# Designing an antibody Fv against YedF

The target is YedF, a sulfurtransferase-like selenium metabolism protein from Bacillota. Its binding site spans helices, strands and loops, with many acidic side chains set among arginines and hydrophobic residues.

Target sequence: MKNIIVINSDKMGSGDDDLGHKLMGAFLKKLWARRESPELVILYNSGVRLLSKENGYMDVMHGLDEKGVEIIACGTCIDAYDMRASMTTGRISNMEEIVDIMMKAKKVITI

Starting Fv, heavy chain (HC) and light chain (LC): VH: EVQLVQSGAEVKKPGSSVKVSCKASGGTFSSVLMSWVRQAPGQGLEWMGGILMRTKFPNYAQKFQGRVTITADESTSTAYMELSSLRSEDTAVYYCARFPTRVNGDPNSWGQGTLVTVSS VL: NFMLTQPHSVSESPGKTVTISCTRSSGKIDSEELYWYQQRPGSAPTTVIYRATILASGVPDRFSGSIDSSSNSASLTISGLKTEDEADYYCQSYDDSALYVVFGGGTKLTVL

The two are predicted to dock like this:
């Protein structure tokens, strides 16, 4: 398992919330456009909100999935945000698998 | 259409181990739980465990914890299930099944089954 | 965790309608994680319904699935019953982590 990306918030960086959301969108679009892809994208805390159809990220998240990126959401976080019925892609997992992935990966990029 | 082909029937003595293979053709391994399900004669389906094919993360039913080992080789599209310390009550048909776990994922697929007979 | 409870057997005449229930003992039944399998004698199971209501490819539209949140149950309904529908039927779901699989006990359908 080589490169993984961990997204722990629906805003990239701390500061202006609107800017944080815009930066997240830009990051995901550029990630999707690259020839090289991460093997996995792990989402927890408010990062799971990227999988909701109401938040404007559906196309880019589906695009990453179609390129073969495995998208993994923290189940506790999905429940906390009441998203079981509104997830558009990805799969639910638990912290045991998430920790195992992070410990096995050669490179972990957190945004 | 994903095809799952399992290794052939086996006859084993009590106390030995058995290893069954399941090769997938077609489909992807992103967000796939490859499961092992057994069925003793006249009985229902019993989930033994599974493995997430890409992350190689195994999950075992409590009943089989310590006796079953499930592994995956993504390069050959093959999952393996090894059951140790065999007893006569382990006589069953062992199925592999491909369970896509992604939201809005494809339907599950089943292998043809592998008869394992444990006799003294 | 939880159990999925099915009737042990059901029977009905050709041309009639049968419904097989699957009740979840604890936690809320989730349509995204609910599946139905058909198993004829001597054969591997095959998927009939996935995600509670969607027919697998090649399954006749006289098969249908539904969820009843008030009884925390799912149902497989077969209308216009045919003798080839005689089989064992299993429901299946996942635990809340979506990594552990739970099967119902199975229902033998007899067509008389």
């Amino acid at each position: 398992m080589k490169n993984i990306i961990v997204i722990n918030s629906d805003k990239m960086g701390s500061g202006d919330d609107d800017l944080g959301h815009k930066l997240m969108g830009a990051f995901l679009k550029k990630l999707w456009a690259r020839r090289e892809s991460p093997e996995l994208v792990i989402l927890y805390n408010s990062g799971v909100r990227l999988l909701s159809k109401e938040n404007g990220y559906m196309d880019v998240m589906h695009g990453l999935d179609e390129k073969g990126v495995e998208i993994i959401a923290c189940g506790t976080c999905i429940d906390a945000y009441d998203m079981r019925a509104s997830m558009t892609t990805g799969r639910i997992s638990n912290m045991e698998e998430i920790v195992d992935i992070m410990m096995k990966a050669k490179k972990v990029i957190t945004i | 259409e994903v095809q799952l082909v399992q290794s052939g029937a086996e006859v084993k003595k009590p106390g030995s181990s058995v290893k069954v293979s399941c090769k997938a053709s077609g489909g992807t391994f992103s967000s796939v739980l490859m499961s092992w399900v057994r069925q003793a004669p006249g009985q229902g389906l019993e989930w033994m465990g599974g493995i997430l094919m890409r992350t190689k993360f195994p999950n075992y039913a409590q009943k089989f914890q310590g006796r079953v080992t499930i592994t995956a080789d993504e390069s050959t599209s093959t999952a393996y299930m090894e059951l140790s310390s065999l007893r006569s009550e382990d006589t069953a048909v062992y199925y592999c099944a491909r369970f896509p776990t992604r939201v809005n994922g494809d339907p599950n697929s089943w292998g043809q089954g592998t008869l394992v007979t444990v006799s003294s | 965790n939880f159990m999925l409870t099915q009737p042990h057997s059901v029977s009905e005449s050709p041309g009639k309608t049968v419904t097989i229930s699957c009740t979840r003992s604890s936690g809320k039944i989730d349509s995204e994680e609910l599946y139905w399998y058909q198993q004829r004698p001597g054969s591997a199971p095959t998927t009939v319904i996935y995600r509670a209501t969607i027919l697998a490819s090649g399954v006749p539209d006289r098969f249908s699935g539904s969820i009843d949140s008030s009884s925390n149950s799912a149902s497989l309904t077969i209308s216009g019953l045919k003798t080839e529908d005689e089989a064992d039927y299993y429901c299946q779901s996942y635990d809340d982590s979506a990594l552990y699989v739970v099967f119902g006990g199975g229902t033998k359908l007899t067509v008389l």

All structures and outcomes here come from computation, and none from a binding experiment. Numbering is sequential along each chain. Each design modifies the parent sequence, meaning the best one so far.

At the start, HC S31 and R54 meet target E70, while HC T55 and F57 lie against the helix carrying target E97. HC R102 forms a salt bridge with target D65, and HC V103 pairs its backbone with target G90. LC E33 and D96 engage target R84.

## The heavy chain loops and the acidic surface

Design 1 combines HC S30K with LC A56P and is predicted to improve binding. The serine only grazes target G68, V69 and E70. The lysine packs against them and reaches target D65, making a salt bridge and a hydrogen bond to its backbone. HC R54 also gains a salt bridge with target E70 and a hydrogen bond to the backbone of target E39. LC position 56 makes no lasting contact, so the lysine is the likelier cause, though it is not tested alone. Both substitutions are carried forward.

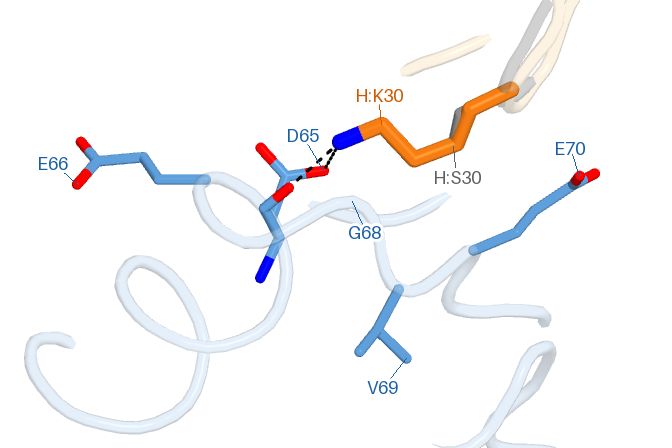
HC S30K beside target D65, G68, V69 and E70, with the old side chain gray, the new one orange and target residues blue. Dashes in these pictures mark polar contacts in a single prediction; some don't hold up in repeat predictions, and the text doesn't count them.

Design 2, with HC K30Y, T55W and V103L plus LC D30W, scores far below the parent sequence. The complex cannot be modelled reliably, so its contacts are unknown. Losing the charge facing target D65 may matter, as may crowding where HC T55 meets target M1, L40 and I101.

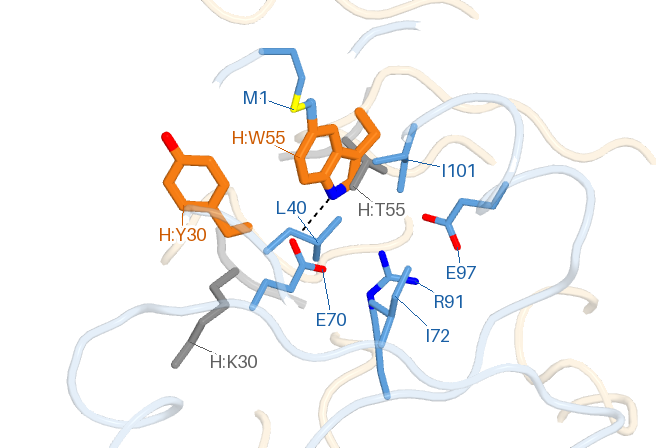
HC T55W and K30Y, shown with target M1, L40, E70, E97 and I101.

Design 3 makes HC R54L, F57W and T101I with LC D96S, and predicted binding is much weaker. HC L54 still touches target L40 and E70 but cannot supply arginine's salt bridge or its hydrogen bonds to the backbone of target E39 and G68. HC W57 and I101 keep their predecessors' partners, while LC S96 loses the hydrogen bond to target R84. The missing polar contacts are a plausible cause.

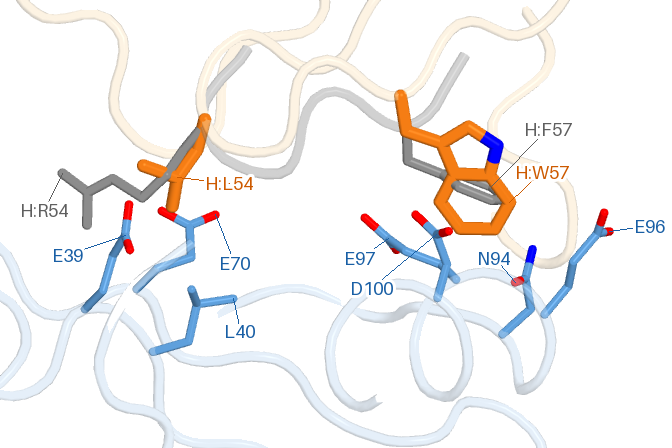
HC R54L and F57W near target E39, L40, E70, E96, E97 and D100.

Design 4 carries HC S31G and LC E32N, S97D and A98L, and predicted binding is essentially unchanged. HC G31 keeps the backbone hydrogen bond to target E70 but gives up packing on target E70 and R91, and HC T101 also leaves that arginine. LC D97 adds a hydrogen bond to target N94, LC L98 settles against target I92, and LC N32 brushes target R84. Gains and losses may cancel, and the parent sequence stays.

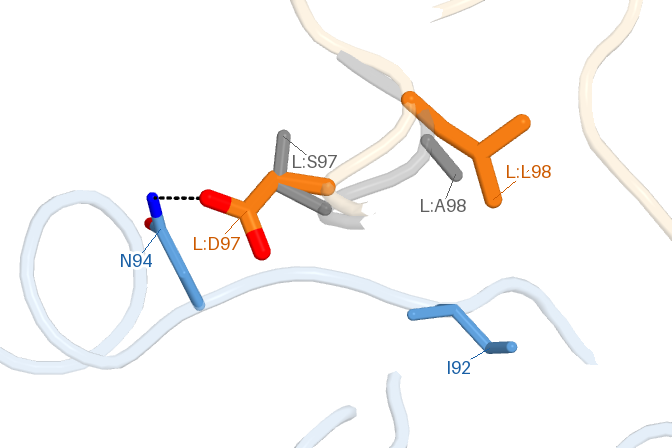
LC S97D and A98L beside target I92 and N94.

Design 5 pairs HC R54Y with F57I, and the predicted effect is strongly negative. No dependable binding arrangement emerges. The pair removes both the positive charge beside target E70 and the aromatic ring lying on target E96, E97 and D100, and either loss could be responsible.

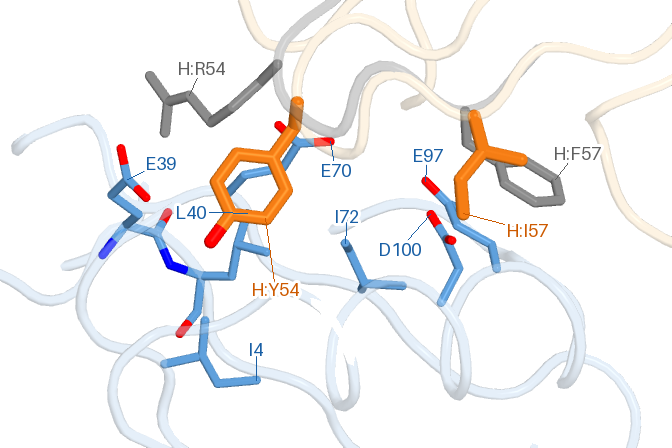
HC R54Y and F57I laid onto the parent's pose, with target E39, L40, E70, E97 and D100.

Design 6, with HC S31E, F57E and R102N plus LC D30W, is predicted to impair binding severely. Its placement on the target is uncertain. In the parent's arrangement, both new glutamates would face acidic residues and the HC R102 salt bridge to target D65 would vanish, which suggests a charge mismatch.

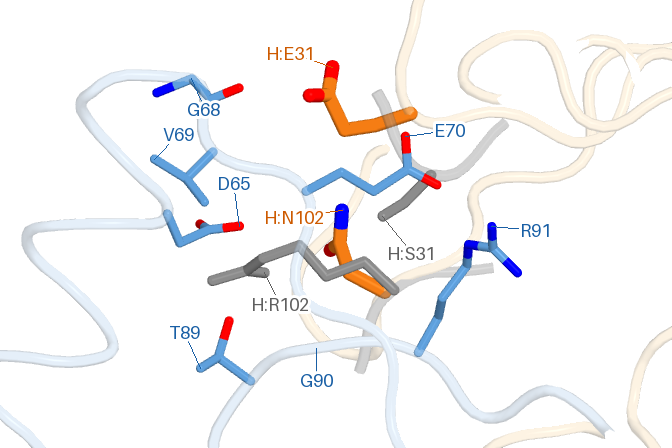
HC R102N and S31E superimposed on the parent's pose, near target D65, E70, G90 and R91.

Design 7 introduces HC F29Y and F57M and scores far below the parent sequence. HC position 29 loses only a marginal contact with target E70. HC M57 retains target E96 and E97 but not D100, and HC R54 and T55 both slip off target L40. A flexible methionine may support this loop less well than a flat ring, although the tyrosine could also contribute.

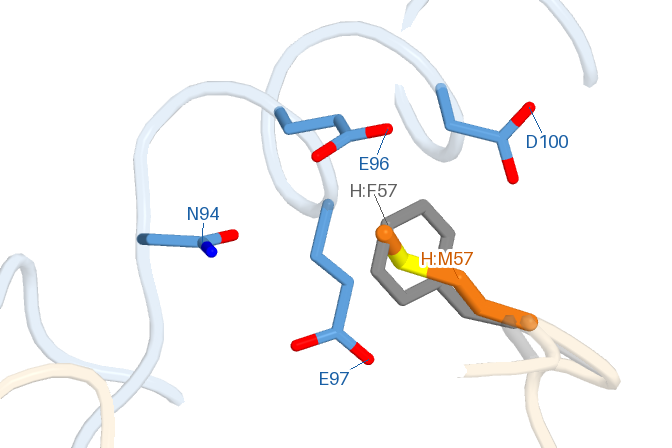
HC F57M against target N94, E96, E97 and D100.

## The loops facing target E70 and R84

Design 8 takes just HC S31G and LC E32N, and predicted binding is stronger. Glycine again sheds serine's packing and keeps the backbone hydrogen bond to target E70. LC N32 now bonds to the backbone of target R84, where glutamate had no stable contact. HC V103 gains packing on target T88, and HC N104 gains hydrogen bonds to target D65 and T89, suggesting a better seated CDR-H3. Both substitutions enter the parent sequence. Comparison with design 4 implies that LC S97D and A98L together offset this benefit, despite their added contacts.

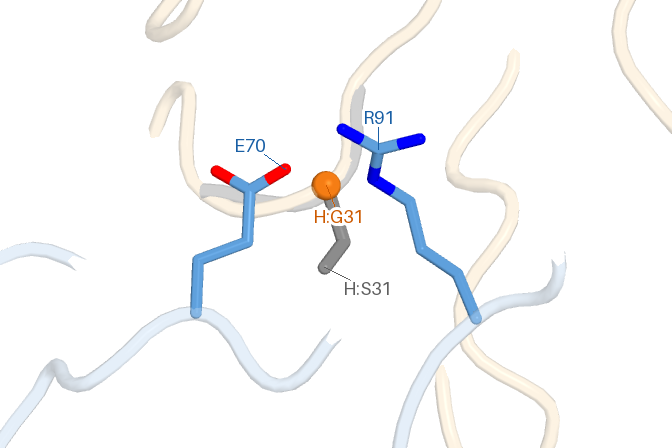
HC S31G next to target E70 and R91.

Design 9 combines HC R54Y with LC D30N, N32R and L99F, and the predicted effect is negative. LC N30 still touches target R84, LC R32 bonds instead to the backbone of target A85 and M87, and LC F99 packs more fully on target S93, N94 and E97. However, HC Y54 keeps only packing on target E70, and HC K30 loses its bonds to target D65. The HC losses appear to outweigh the LC gains.

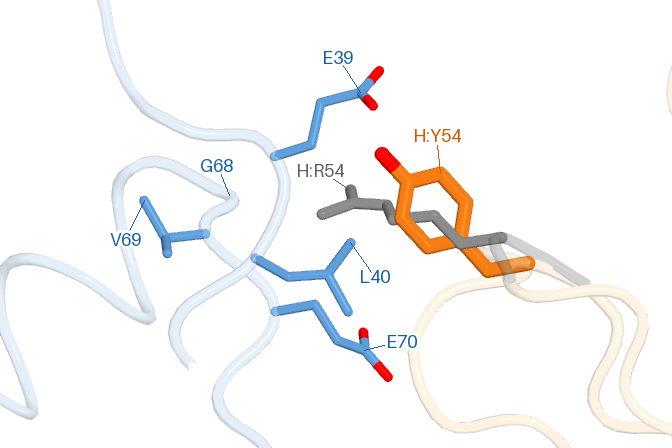
HC R54Y among target E39, L40, G68 and E70.

Design 10, HC R54K with T55N, is predicted to impair binding greatly. Lysine preserves the charge but only skims target E39, G68 and E70, suggesting that arginine's branched group of hydrogen bond donors matters. Asparagine keeps threonine's hydrogen bond to target E97 but loses its packing on target M1, L40 and I101. Even conservative substitutions can drop part of a residue's job.

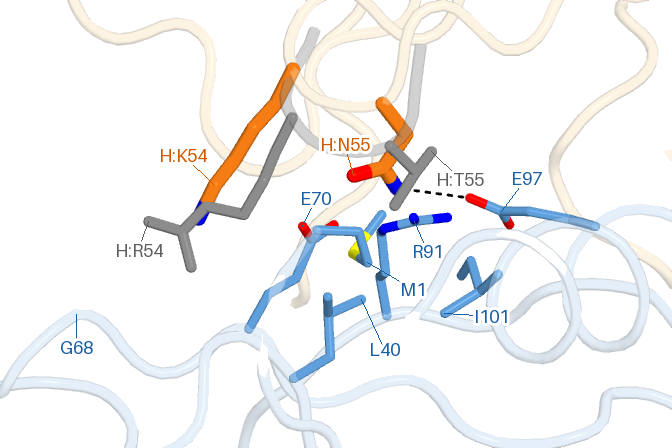
HC T55N and R54K with target M1, L40, G68, E70, E97 and I101.

Design 11 makes HC T55F and R102K with LC E33I and L99H, and it scores far below the parent sequence. HC F55 keeps the hydrophobic contacts but cannot hydrogen bond to target E97. HC K102 preserves its salt bridge to target D65, while HC K30 loses its own. LC I33 gives up the salt bridge to target R84. New bridges to that arginine from LC D30 and D96, and a hydrogen bond from LC H99 to target N94, apparently fail to compensate.

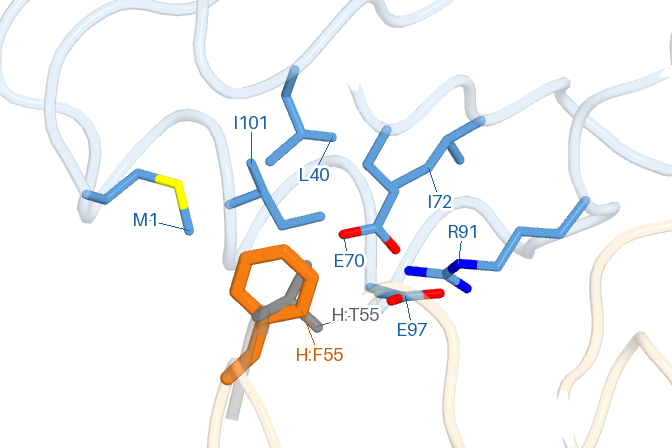
HC T55F surrounded by target M1, L40, E70, E97 and I101.

Design 12 pairs HC T55W with LC D96Y, and predicted binding is far weaker. The tryptophan still meets target L40 and I101 but hydrogen bonds to target E70 in place of E97. The tyrosine extends beyond target R84 to G75, D79 and I92. These plentiful contacts do not readily explain the result, though the lost bond to target E97 may count.

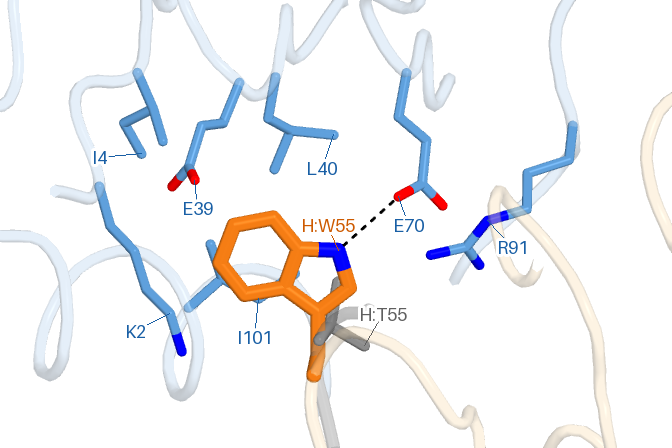
HC T55W near target K2, L40, E70 and I101.

## Around target D65

Design 13 introduces HC G31W and R102N, with a strongly negative predicted effect. The tryptophan keeps the backbone hydrogen bond and adds packing on target D65, E70, G90 and R91. The shorter, neutral asparagine loses the salt bridge to target D65. Extra surface contact seems a poor exchange for that charge pair, although the bulky ring may itself disturb the fit.

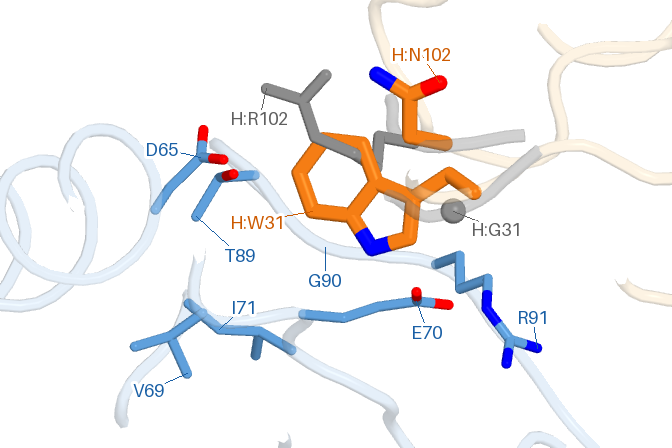
HC G31W and R102N beside target D65, E70, G90 and R91.

Design 14, with HC G31R and R54G, scores far below the parent sequence. HC R31 forms a salt bridge with target D65, but HC K30 loses its own, so the interaction merely changes hands. Meanwhile, HC G54 has no side chain to maintain the bonds to target E39, G68 and E70, probably a substantial cost.

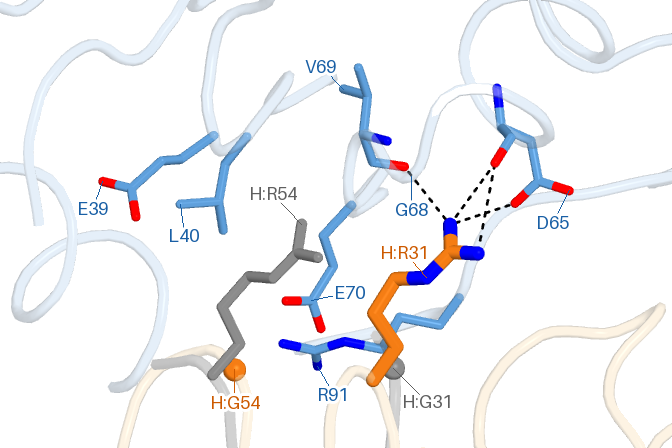
HC G31R and R54G with target E39, D65, G68, V69 and E70.

## The target's R91 strand and neighboring helix

Design 15 combines HC F57M with LC D96G and is predicted to weaken binding sharply. Methionine touches target E96, E97 and D100 as phenylalanine does, while LC G96 loses the backbone hydrogen bond to target R84. So small a change in contacts explains little. Designs 7 and 15 share F57M, hinting that the ring matters, but glycine may also loosen CDR-L3.

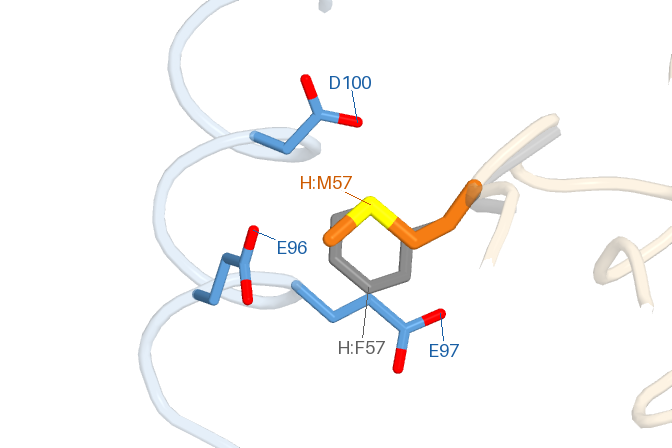
HC F57M alongside target E96, E97 and D100.

Design 16 makes HC F29V and L52F with LC L55R and Y100R, and the predicted effect is positive. HC F52 rests on target R91 as leucine did, and an aromatic face may suit that arginine better. The other new residues make no lasting target contact, though the arginines could complement the acidic site from a distance. LC D96 gains a salt bridge with target R84 and packing on target I92, and LC S31 gains a backbone hydrogen bond to target R84. Some contacts go, including the HC R54 salt bridge and the HC N104 bond to target D65. No substitution can be credited alone, and all four are kept.

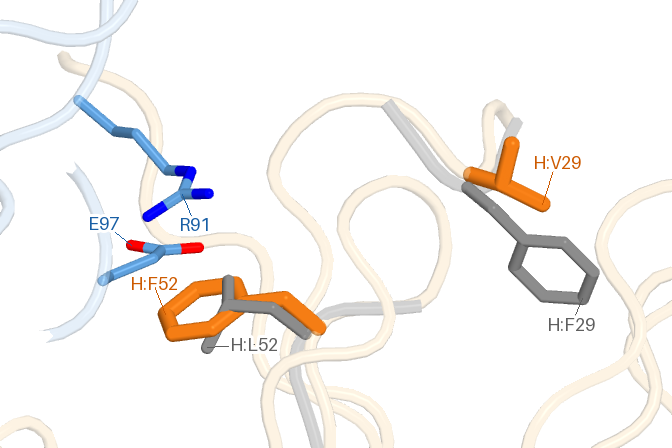
HC L52F and F29V, shown with target R91 and E97.

## The interface as a whole

Design 16 is the best overall, with predicted binding far stronger than at the start. It carries HC F29V, S30K, S31G and L52F, and LC E32N, L55R, A56P and Y100R.

Final sequence: VH: EVQLVQSGAEVKKPGSSVKVSCKASGGTVKGVLMSWVRQAPGQGLEWMGGIFMRTKFPNYAQKFQGRVTITADESTSTAYMELSSLRSEDTAVYYCARFPTRVNGDPNSWGQGTLVTVSS VL: NFMLTQPHSVSESPGKTVTISCTRSSGKIDSNELYWYQQRPGSAPTTVIYRATIRPSGVPDRFSGSIDSSSNSASLTISGLKTEDEADYYCQSYDDSALRVVFGGGTKLTVL

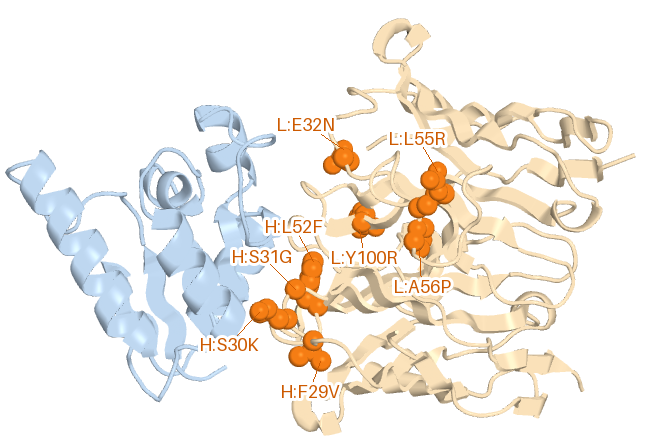
The final complex, with the target pale blue, the binder pale orange and side chains that differ from the start as orange spheres.

Because substitutions always come in groups, preferences at single positions are inferences. The predictions favor long, positive side chains toward target D65, supplied by HC K30 and R102. They favor arginine at HC position 54 for hydrogen bonds to the backbone of target E39 and G68, and a compact threonine at HC position 55 that both packs on target L40 and I101 and bonds to target E97.

Phenylalanines suit HC position 52, against target R91, and HC position 57, against the acidic helix. Glycine at HC position 31 and valine at HC position 103 hold backbone hydrogen bonds to target E70 and G90, respectively, while the acidic LC D96 complements target R84.

The predictions argue against replacing HC R54 or F57, enlarging HC T55, neutralizing HC R102, or pointing glutamates at the acidic surface. Added contacts tend to bring no predicted benefit when they displace these interactions.